# Reshaping a minibinder for a Brachyspira LEA-2 domain protein

A phenylalanine on a target helix offers the only aromatic ring in this binding site, amid aliphatic and polar side chains from that helix and nearby loops and strands. The target is a late embryogenesis abundant protein LEA-2 subgroup domain-containing protein from Brachyspira, possibly just one domain of it.

Target sequence: MKKIIILLMSIFILSCETLQNSARELSRSFIEENKPDITVKSAKLKSITLNDITLECVLDIKNNLSVELPIEKIEIELINTSDKVFSKAYSIESLKIPANETRAKTIIFNAKYFEVYSTALTSLKNRNLKCIVKTYITFTMARMKFRFPYTKEIVFIE

Starting minibinder, 70 residues: ELLDQAKFFLRIAKSGGKGAEAAARIAKVAFTAALADPDNDGEEEEEIERLREETERLMRRLRRERRRRQ

Structure prediction before any mutation:
Amino acid sequence: MKKIIILLMSIFILSCETLQNSARELSRSFIEENKPDITVKSAKLKSITLNDITLECVLDIKNNLSVELPIEKIEIELINTSDKVFSKAYSIESLKIPANETRAKTIIFNAKYFEVYSTALTSLKNRNLKCIVKTYITFTMARMKFRFPYTKEIVFIE
Amino acid sequence: ELLDQAKFFLRIAKSGGKGAEAAARIAKVAFTAALADPDNDGEEEEEIERLREETERLMRRLRRERRRRQ
Repeated sequence: MKKIIILLMSIFILSCETLQNSARELSRSFIEENKPDITVKSAKLKSITLNDITLECVLDIKNNLSVELPIEKIEIELINTSDKVFSKAYSIESLKIPANETRAKTIIFNAKYFEVYSTALTSLKNRNLKCIVKTYITFTMARMKFRFPYTKEIVFIE
Repeated sequence: ELLDQAKFFLRIAKSGGKGAEAAARIAKVAFTAALADPDNDGEEEEEIERLREETERLMRRLRRERRRRQ
């Protein structure tokens, strides 16, 4: 009698945990399937000095959900052709994108001459810089935290 | 947690846009899981059941709308 009651309680607890895990997995998959889209609207080589290079990137971020998207953090890394990060930027300013709408975000990058020059000499002679932009968007929805990576090869042009 | 998730997806389903039917199915599962919680009192259980019924009605409406477009 007591062993049967303990067994039945254990089965019930496992069934509840399984149902909860299923709900979380479905919820995560839905949000992942409808994650924001990022496109590069513009990429400009703003200035080159002996010490520093300044770059500007404008990102269009599209909310694919039918509720407001509360972006908490945007992290961006610029990666050269030698697969090394040479500049980083971030924004912790809250960006709330209305349902199904797009918002633009301007990001300014600074890099040291020697970090860029050693890997982009030919590009600097042509007044452009080819690199990979790796972006991470962080937000919280349905009590779940999401951090999505986006990767795109771009050319900064004066 | 479960109840907050269920309400979130019910809100998406009510919007009627892309993915609304899928969101309604997720809400139904989450409300069902929330009803299994033995710590609910009578008022909580009644509210969750009401929301689950609302979700069911919405899901049937969305299915009818999808079939009309096909």

Every structure and change in binding described here is computed by a model, not measured. Each mutant carries replacements in the binder and is compared with the baseline, the best design so far.

## Mutant 1

Problem. After F8->D in helix 1, does the binder bind the target more or less avidly?

Solution. Far less avidly, the model predicts. F8 rests against target V67, M141 and A142, whereas the mutant has no reliable bound arrangement. Burying a charge in this nonpolar patch is probably too costly.

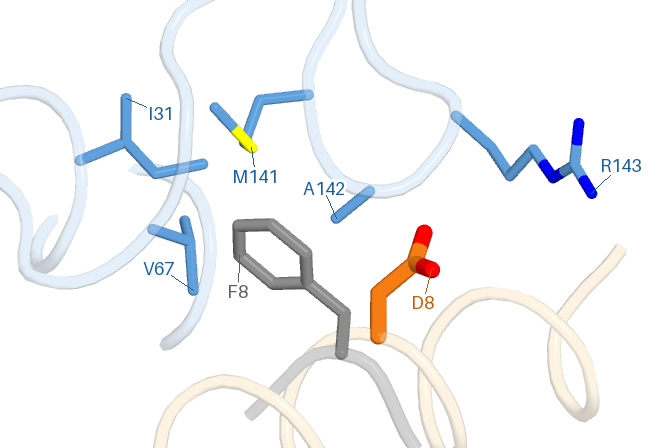
F8->D near target V67, M141 and A142, with the old side chain gray, the new one orange and target residues blue. These views use one predicted model apiece and draw its polar contacts as dashes; the text follows the consensus of the predictions, so the two can differ.

## Mutant 2

Problem. If L2->M, early in helix 1, were the only difference from the baseline, would binding remain the same?

Solution. No, it is predicted to increase. L2 touches only target Q20, while M2 also reaches A23 and R24. Binder Q5 gains a hydrogen bond to target S27, and binder T32 meets target L19. Methionine's flexibility may let both helices settle better. This mutant becomes the baseline.

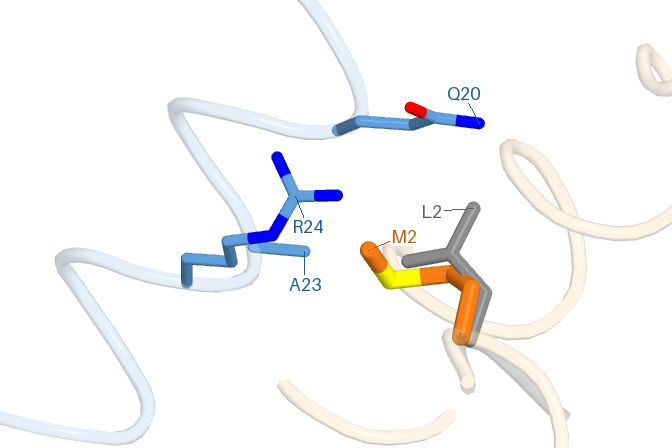
L2->M beside target Q20, A23 and R24.

## Mutant 3

Problem. What are F9->I in helix 1, plus T32->M and A36->V in helix 2, likely to do to binding?

Solution. Likely diminish it, by prediction. F9 spans target S27, F30 and I31, but I9 keeps only S27. M32 retains little contact with target L19, and V36 meets target C16 as alanine does. Losing the ring is a plausible cause, though not isolated here.

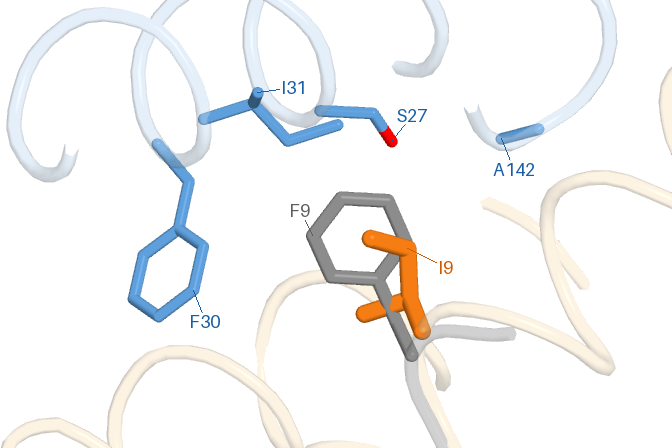
F9->I beside target S27, F30 and I31.

## Mutant 4

Problem. Is Q5->I in helix 1 harmful or helpful to the complex?

Solution. Very helpful, in the model. I5 gives up glutamine's hydrogen bond to target S27 and stays against target A142. The contacts alone do not explain so large a gain; perhaps a nonpolar side chain is cheaper to bury here than an amide. Q5->I joins the baseline.

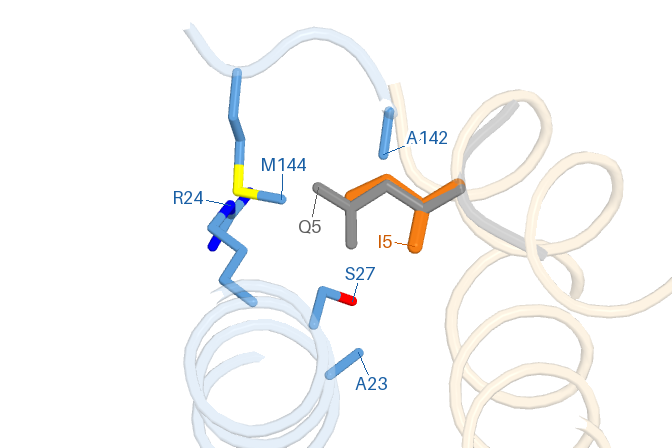
Q5->I among target S27, A142 and M144.

## Mutant 5

Problem. For binding, is I26->F in helix 2 an upgrade or a downgrade?

Solution. A steep predicted downgrade. Binder I26 nestles against target L26 and F30, and with phenylalanine there the model cannot place the binder with confidence. Both side chains are hydrophobic, so the ring's size or shape is the likely trouble.

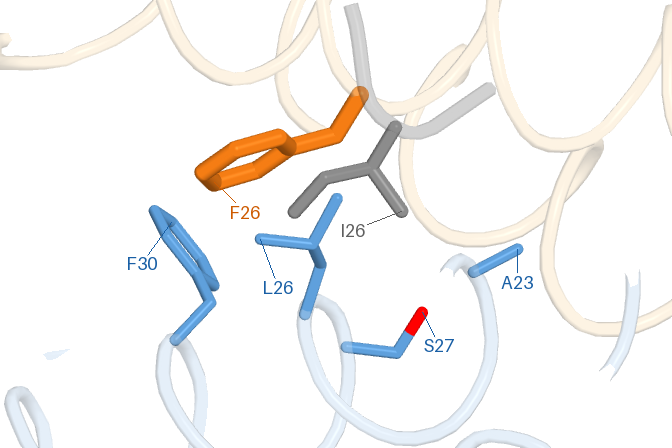
I26->F beside target L26 and F30.

## Mutant 6

Problem. After F9->I, I26->M and A30->L, does the binder bind more or less avidly?

Solution. Much less avidly, it seems from the model, which finds no convincing complex. In the baseline, F9 and I26 both press on target F30, while binder A30 in helix 2 only grazes target A23. Disturbing two partners of the target's ring may be responsible, but the replacements cannot be separated.

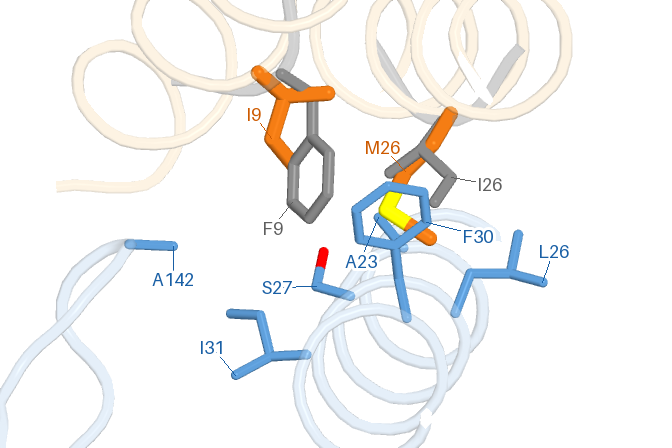
I26->M and F9->I near target L26, F30 and I31, with the mutant laid onto the earlier design's pose.

## Mutant 7

Problem. If K18->F, I26->S and V29->W were the only differences from the baseline, would binding remain the same?

Solution. No, predicted binding would fall sharply, leaving no dependable docking. K18 lies in a loop without lasting target contact, I26 meets target L26 and F30, and V29 meets target L19 and A23. Serine may leave a gap and tryptophan may crowd the target helix.

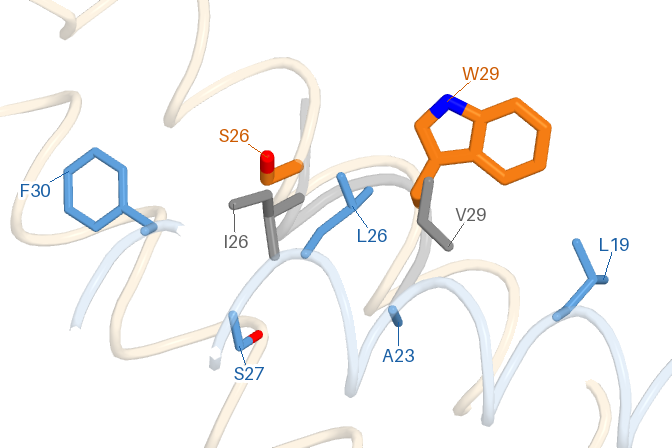
V29->W and I26->S facing target L19, A23, L26 and F30.

## Mutant 8

Problem. What is F9->Q likely to do to binding?

Solution. Likely weaken it, says the model. Q9 hydrogen-bonds to target S27 but loses the ring's packing against F30 and I31, and binder A22 also leaves target F30. New contacts from binder I5 to target R24 and binder I26 to target S27 do not compensate. Broad nonpolar contact appears worth more here than a hydrogen bond.

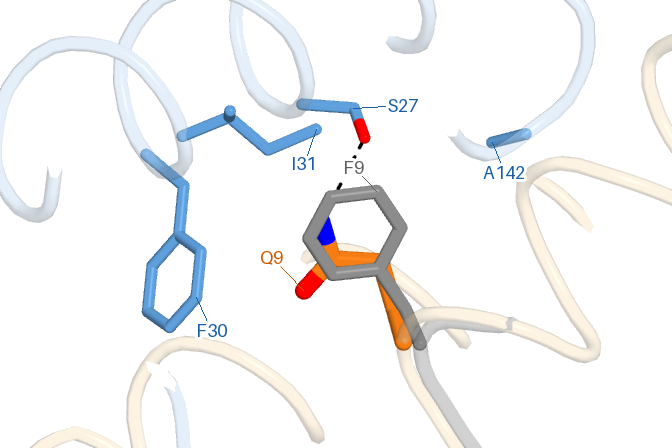
F9->Q beside target S27, F30 and I31.

## Mutant 9

Problem. Are E1->S at the binder's tip, with D4->E and F8->L in helix 1, harmful or helpful to the complex?

Solution. Helpful, as modelled. E1 leans on target R143, whereas S1 only brushes A142 and R143. E4 keeps aspartate's salt bridge to target R143 and adds contact with A142. L8 holds target V67 and M141 but drops the contacts F8 makes in this baseline with I31 and A142.

Binder I5 now reaches target M144 and binder I26 reaches target S27, while binder R11 leaves target V67. The helices may seat better, though no single replacement can claim the credit. All three enter the baseline.

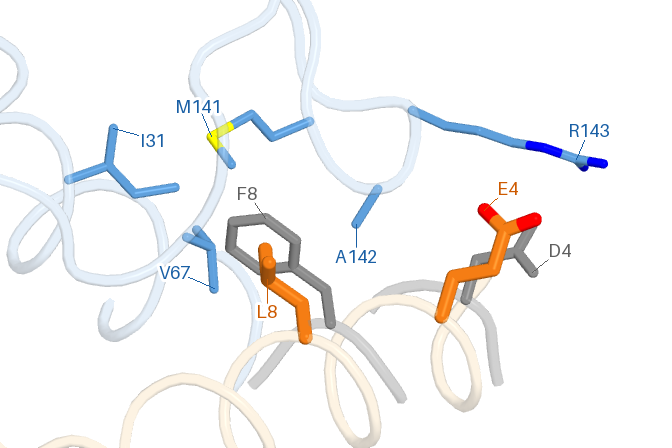
F8->L and D4->E near target V67, M141, A142 and R143.

## Mutant 10

Problem. For binding, is the mutant with L8->M, F9->S and A30->L an upgrade or a downgrade?

Solution. A severe predicted downgrade, with no trustworthy complex. The replacements affect L8 on target V67 and M141, F9 on target S27, F30 and I31, and A30 beside target A23. Small, polar S9 is a reasonable suspect given F9->Q, but the others may contribute.

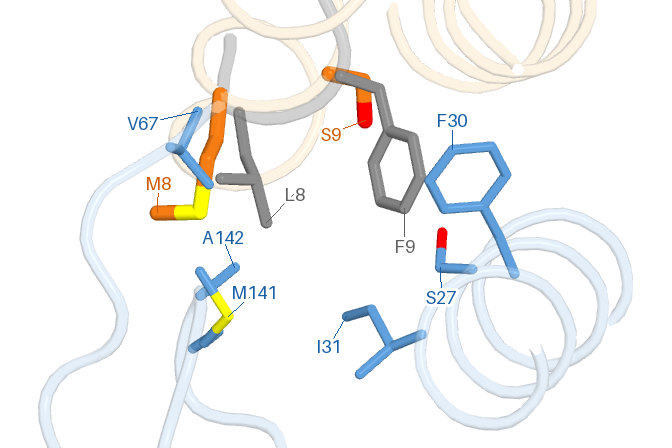
L8->M and F9->S near target F30, I31, V67 and M141, with the mutant laid onto the earlier design's pose.

## Mutant 11

Problem. After I26->K, A30->E and A33->R along helix 2, does the binder bind more or less avidly?

Solution. Far less avidly, by prediction, and its placement becomes uncertain. In the baseline, I26 covers target L26, S27 and F30, A30 skims target A23, and A33 sits against target L19 and Q20. Long charged side chains probably suit this largely nonpolar strip poorly.

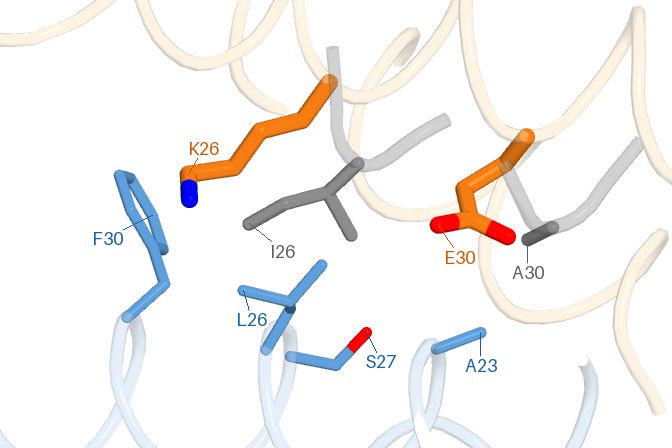
I26->K and A30->E facing target A23, L26 and F30.

## Mutant 12

Problem. If M2->T were the only difference from the baseline, would binding remain the same?

Solution. Yes, it is expected to stay about the same. T2 loses target A23 and R24 and scarcely reaches Q20, but binder I5 picks up target R24, perhaps compensating. Methionine's reach thus seems dispensable in this background. The baseline keeps M2.

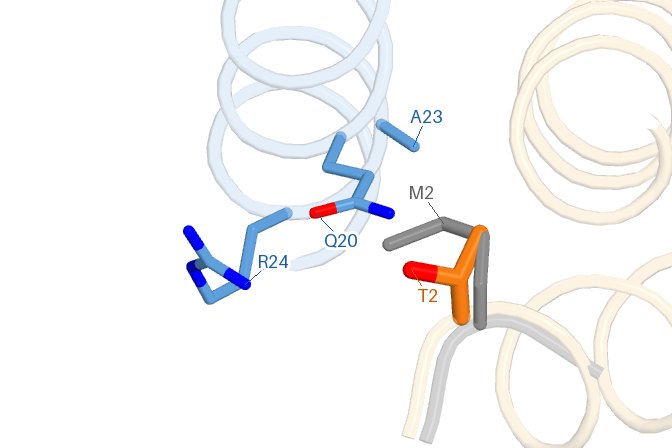
M2->T beside target Q20, A23 and R24.

## Mutant 13

Problem. What is I12->V in helix 1 likely to do to binding?

Solution. Likely nothing much, according to the model. V12 retains isoleucine's contacts with target F30 and V67, although binder A22 slips off target F30. The shared beta-branched shape may preserve the fit. I12 stays.

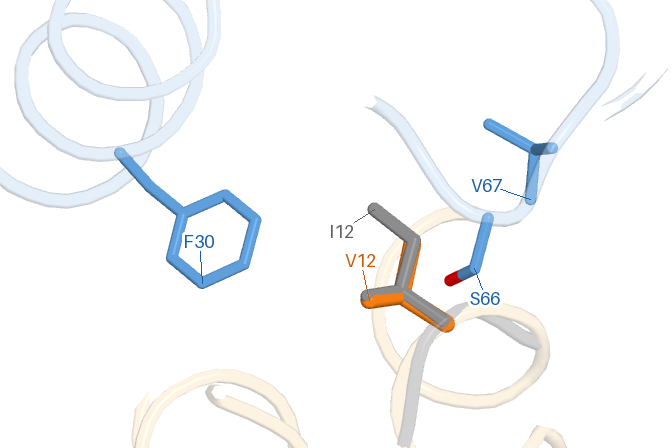
I12->V beside target F30, S66 and V67.

## Mutant 14

Problem. Are S1->E, V29->S and A30->L harmful or helpful to the complex?

Solution. Harmful, in the prediction. E1 loses serine's faint touch on target A142 and R143, and S29 loses valine's packing against target L19 and A23. L30 now presses on target A23, and binder L8 gains target A142. Meanwhile binder M2, E4 and A22 lose target A23, A142 and F30, respectively. Moving bulk from position 29 to 30 may shift the binder, though neither replacement is tested alone.

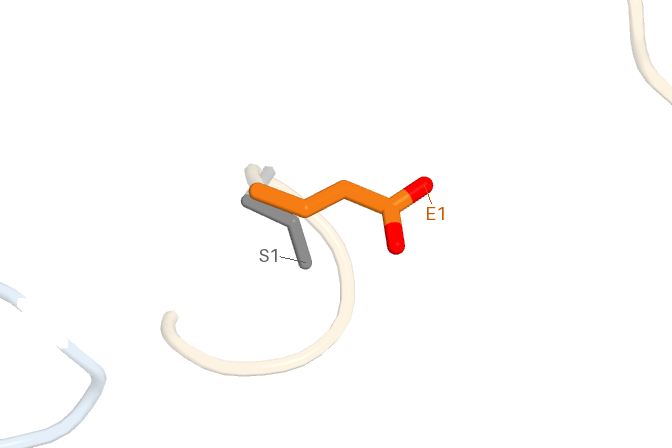
S1->E, with no target residue close enough to be drawn.

## Mutant 15

Problem. For binding, is the helix 1 mutant with M2->Q, L8->M and I12->L an upgrade or a downgrade?

Solution. A large computed downgrade. Q2 keeps target Q20 and hydrogen-bonds to its backbone, but loses A23 and R24. M8 keeps target M141 while trading V67 for A142, and L12 keeps target V67 while trading F30 for S66. Together these exchanges probably thin the hydrophobic core of the interface.

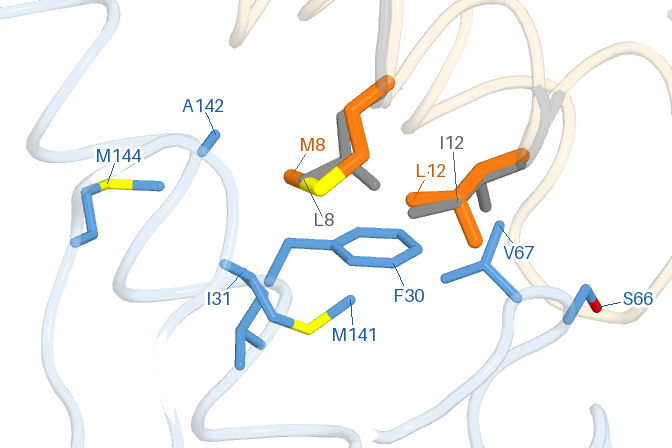
L8->M and I12->L among target F30, S66, V67, M141 and A142.

## Mutant 16

Problem. After T32->A in helix 2, does the binder bind more or less avidly?

Solution. Apparently neither; predicted binding looks unchanged. T32 lies against target L19, which the shorter A32 hardly reaches, so that contact seems to contribute little. T32 is retained.

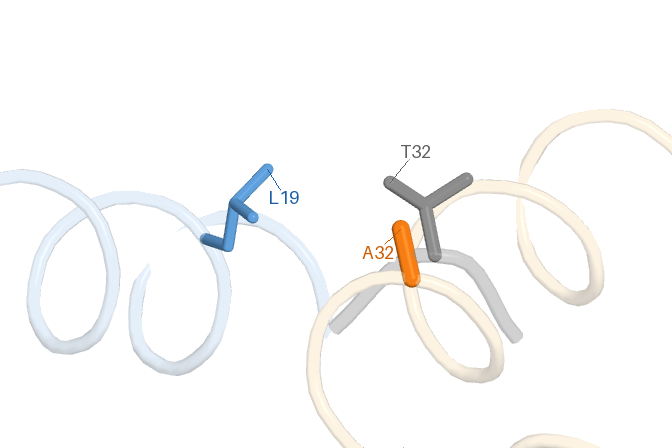
T32->A beside target L19.

## Mutant 17

Problem. If E4->W were the only difference from the baseline, would binding remain the same?

Solution. Yes, roughly, in the model. W4 still touches target A142 and R143 but cannot form the salt bridge. Binder I5 gains target R24 and binder L8 gains target A142. Either added packing offsets the lost charge pair, or the pair matters little. E4 stays.

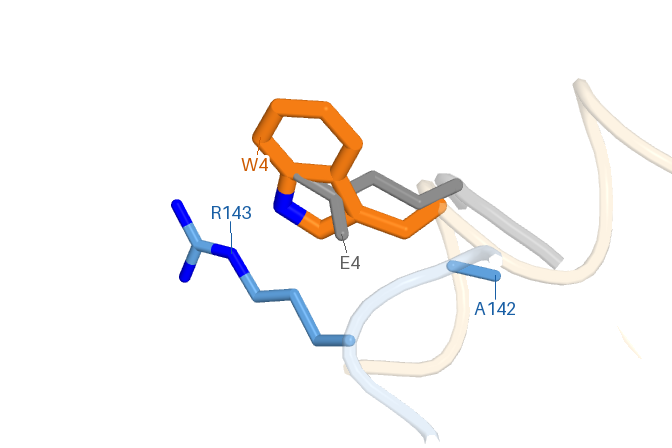
E4->W beside target A142 and R143.

## The best design

Mutant 9 is the overall best, carrying E1->S, L2->M, D4->E, Q5->I and F8->L. It is predicted to bind far better than the start, with a confidently modelled interface.

Final sequence: SMLEIAKLFLRIAKSGGKGAEAAARIAKVAFTAALADPDNDGEEEEEIERLREETERLMRRLRRERRRRQ

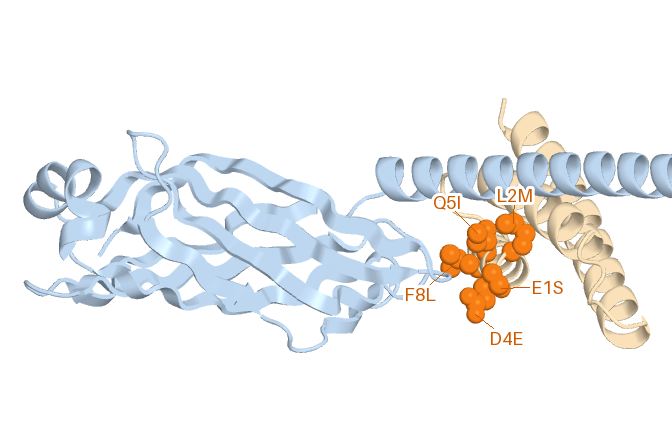
The whole final complex, target pale blue and binder pale orange, with side chains that differ from the start as orange spheres.

## What this target wants

The predictions favor a close hydrophobic fit around target F30, supplied by binder F9, I12, A22, A23 and I26. Among the options tried, they prefer phenylalanine at binder position 9, isoleucine or valine at 12, and isoleucine at 26. Further along the target helix, binder V29 and A33 cover target L19.

On the other side of the site, they favor isoleucine at binder position 5, against target M144, and a nonpolar residue such as leucine at 8, against target V67 and M141. Binder positions 2, 4 and 32 are more forgiving, accepting threonine, tryptophan and alanine, respectively.

The predictions argue against aspartate at binder position 8, phenylalanine at 26, and glutamine at 5 or 9, even though it offers a hydrogen bond. Charges along helix 2's contact face, serine or tryptophan at 29, and leucine at 30 also look unfavorable, although that evidence comes only from combined replacements.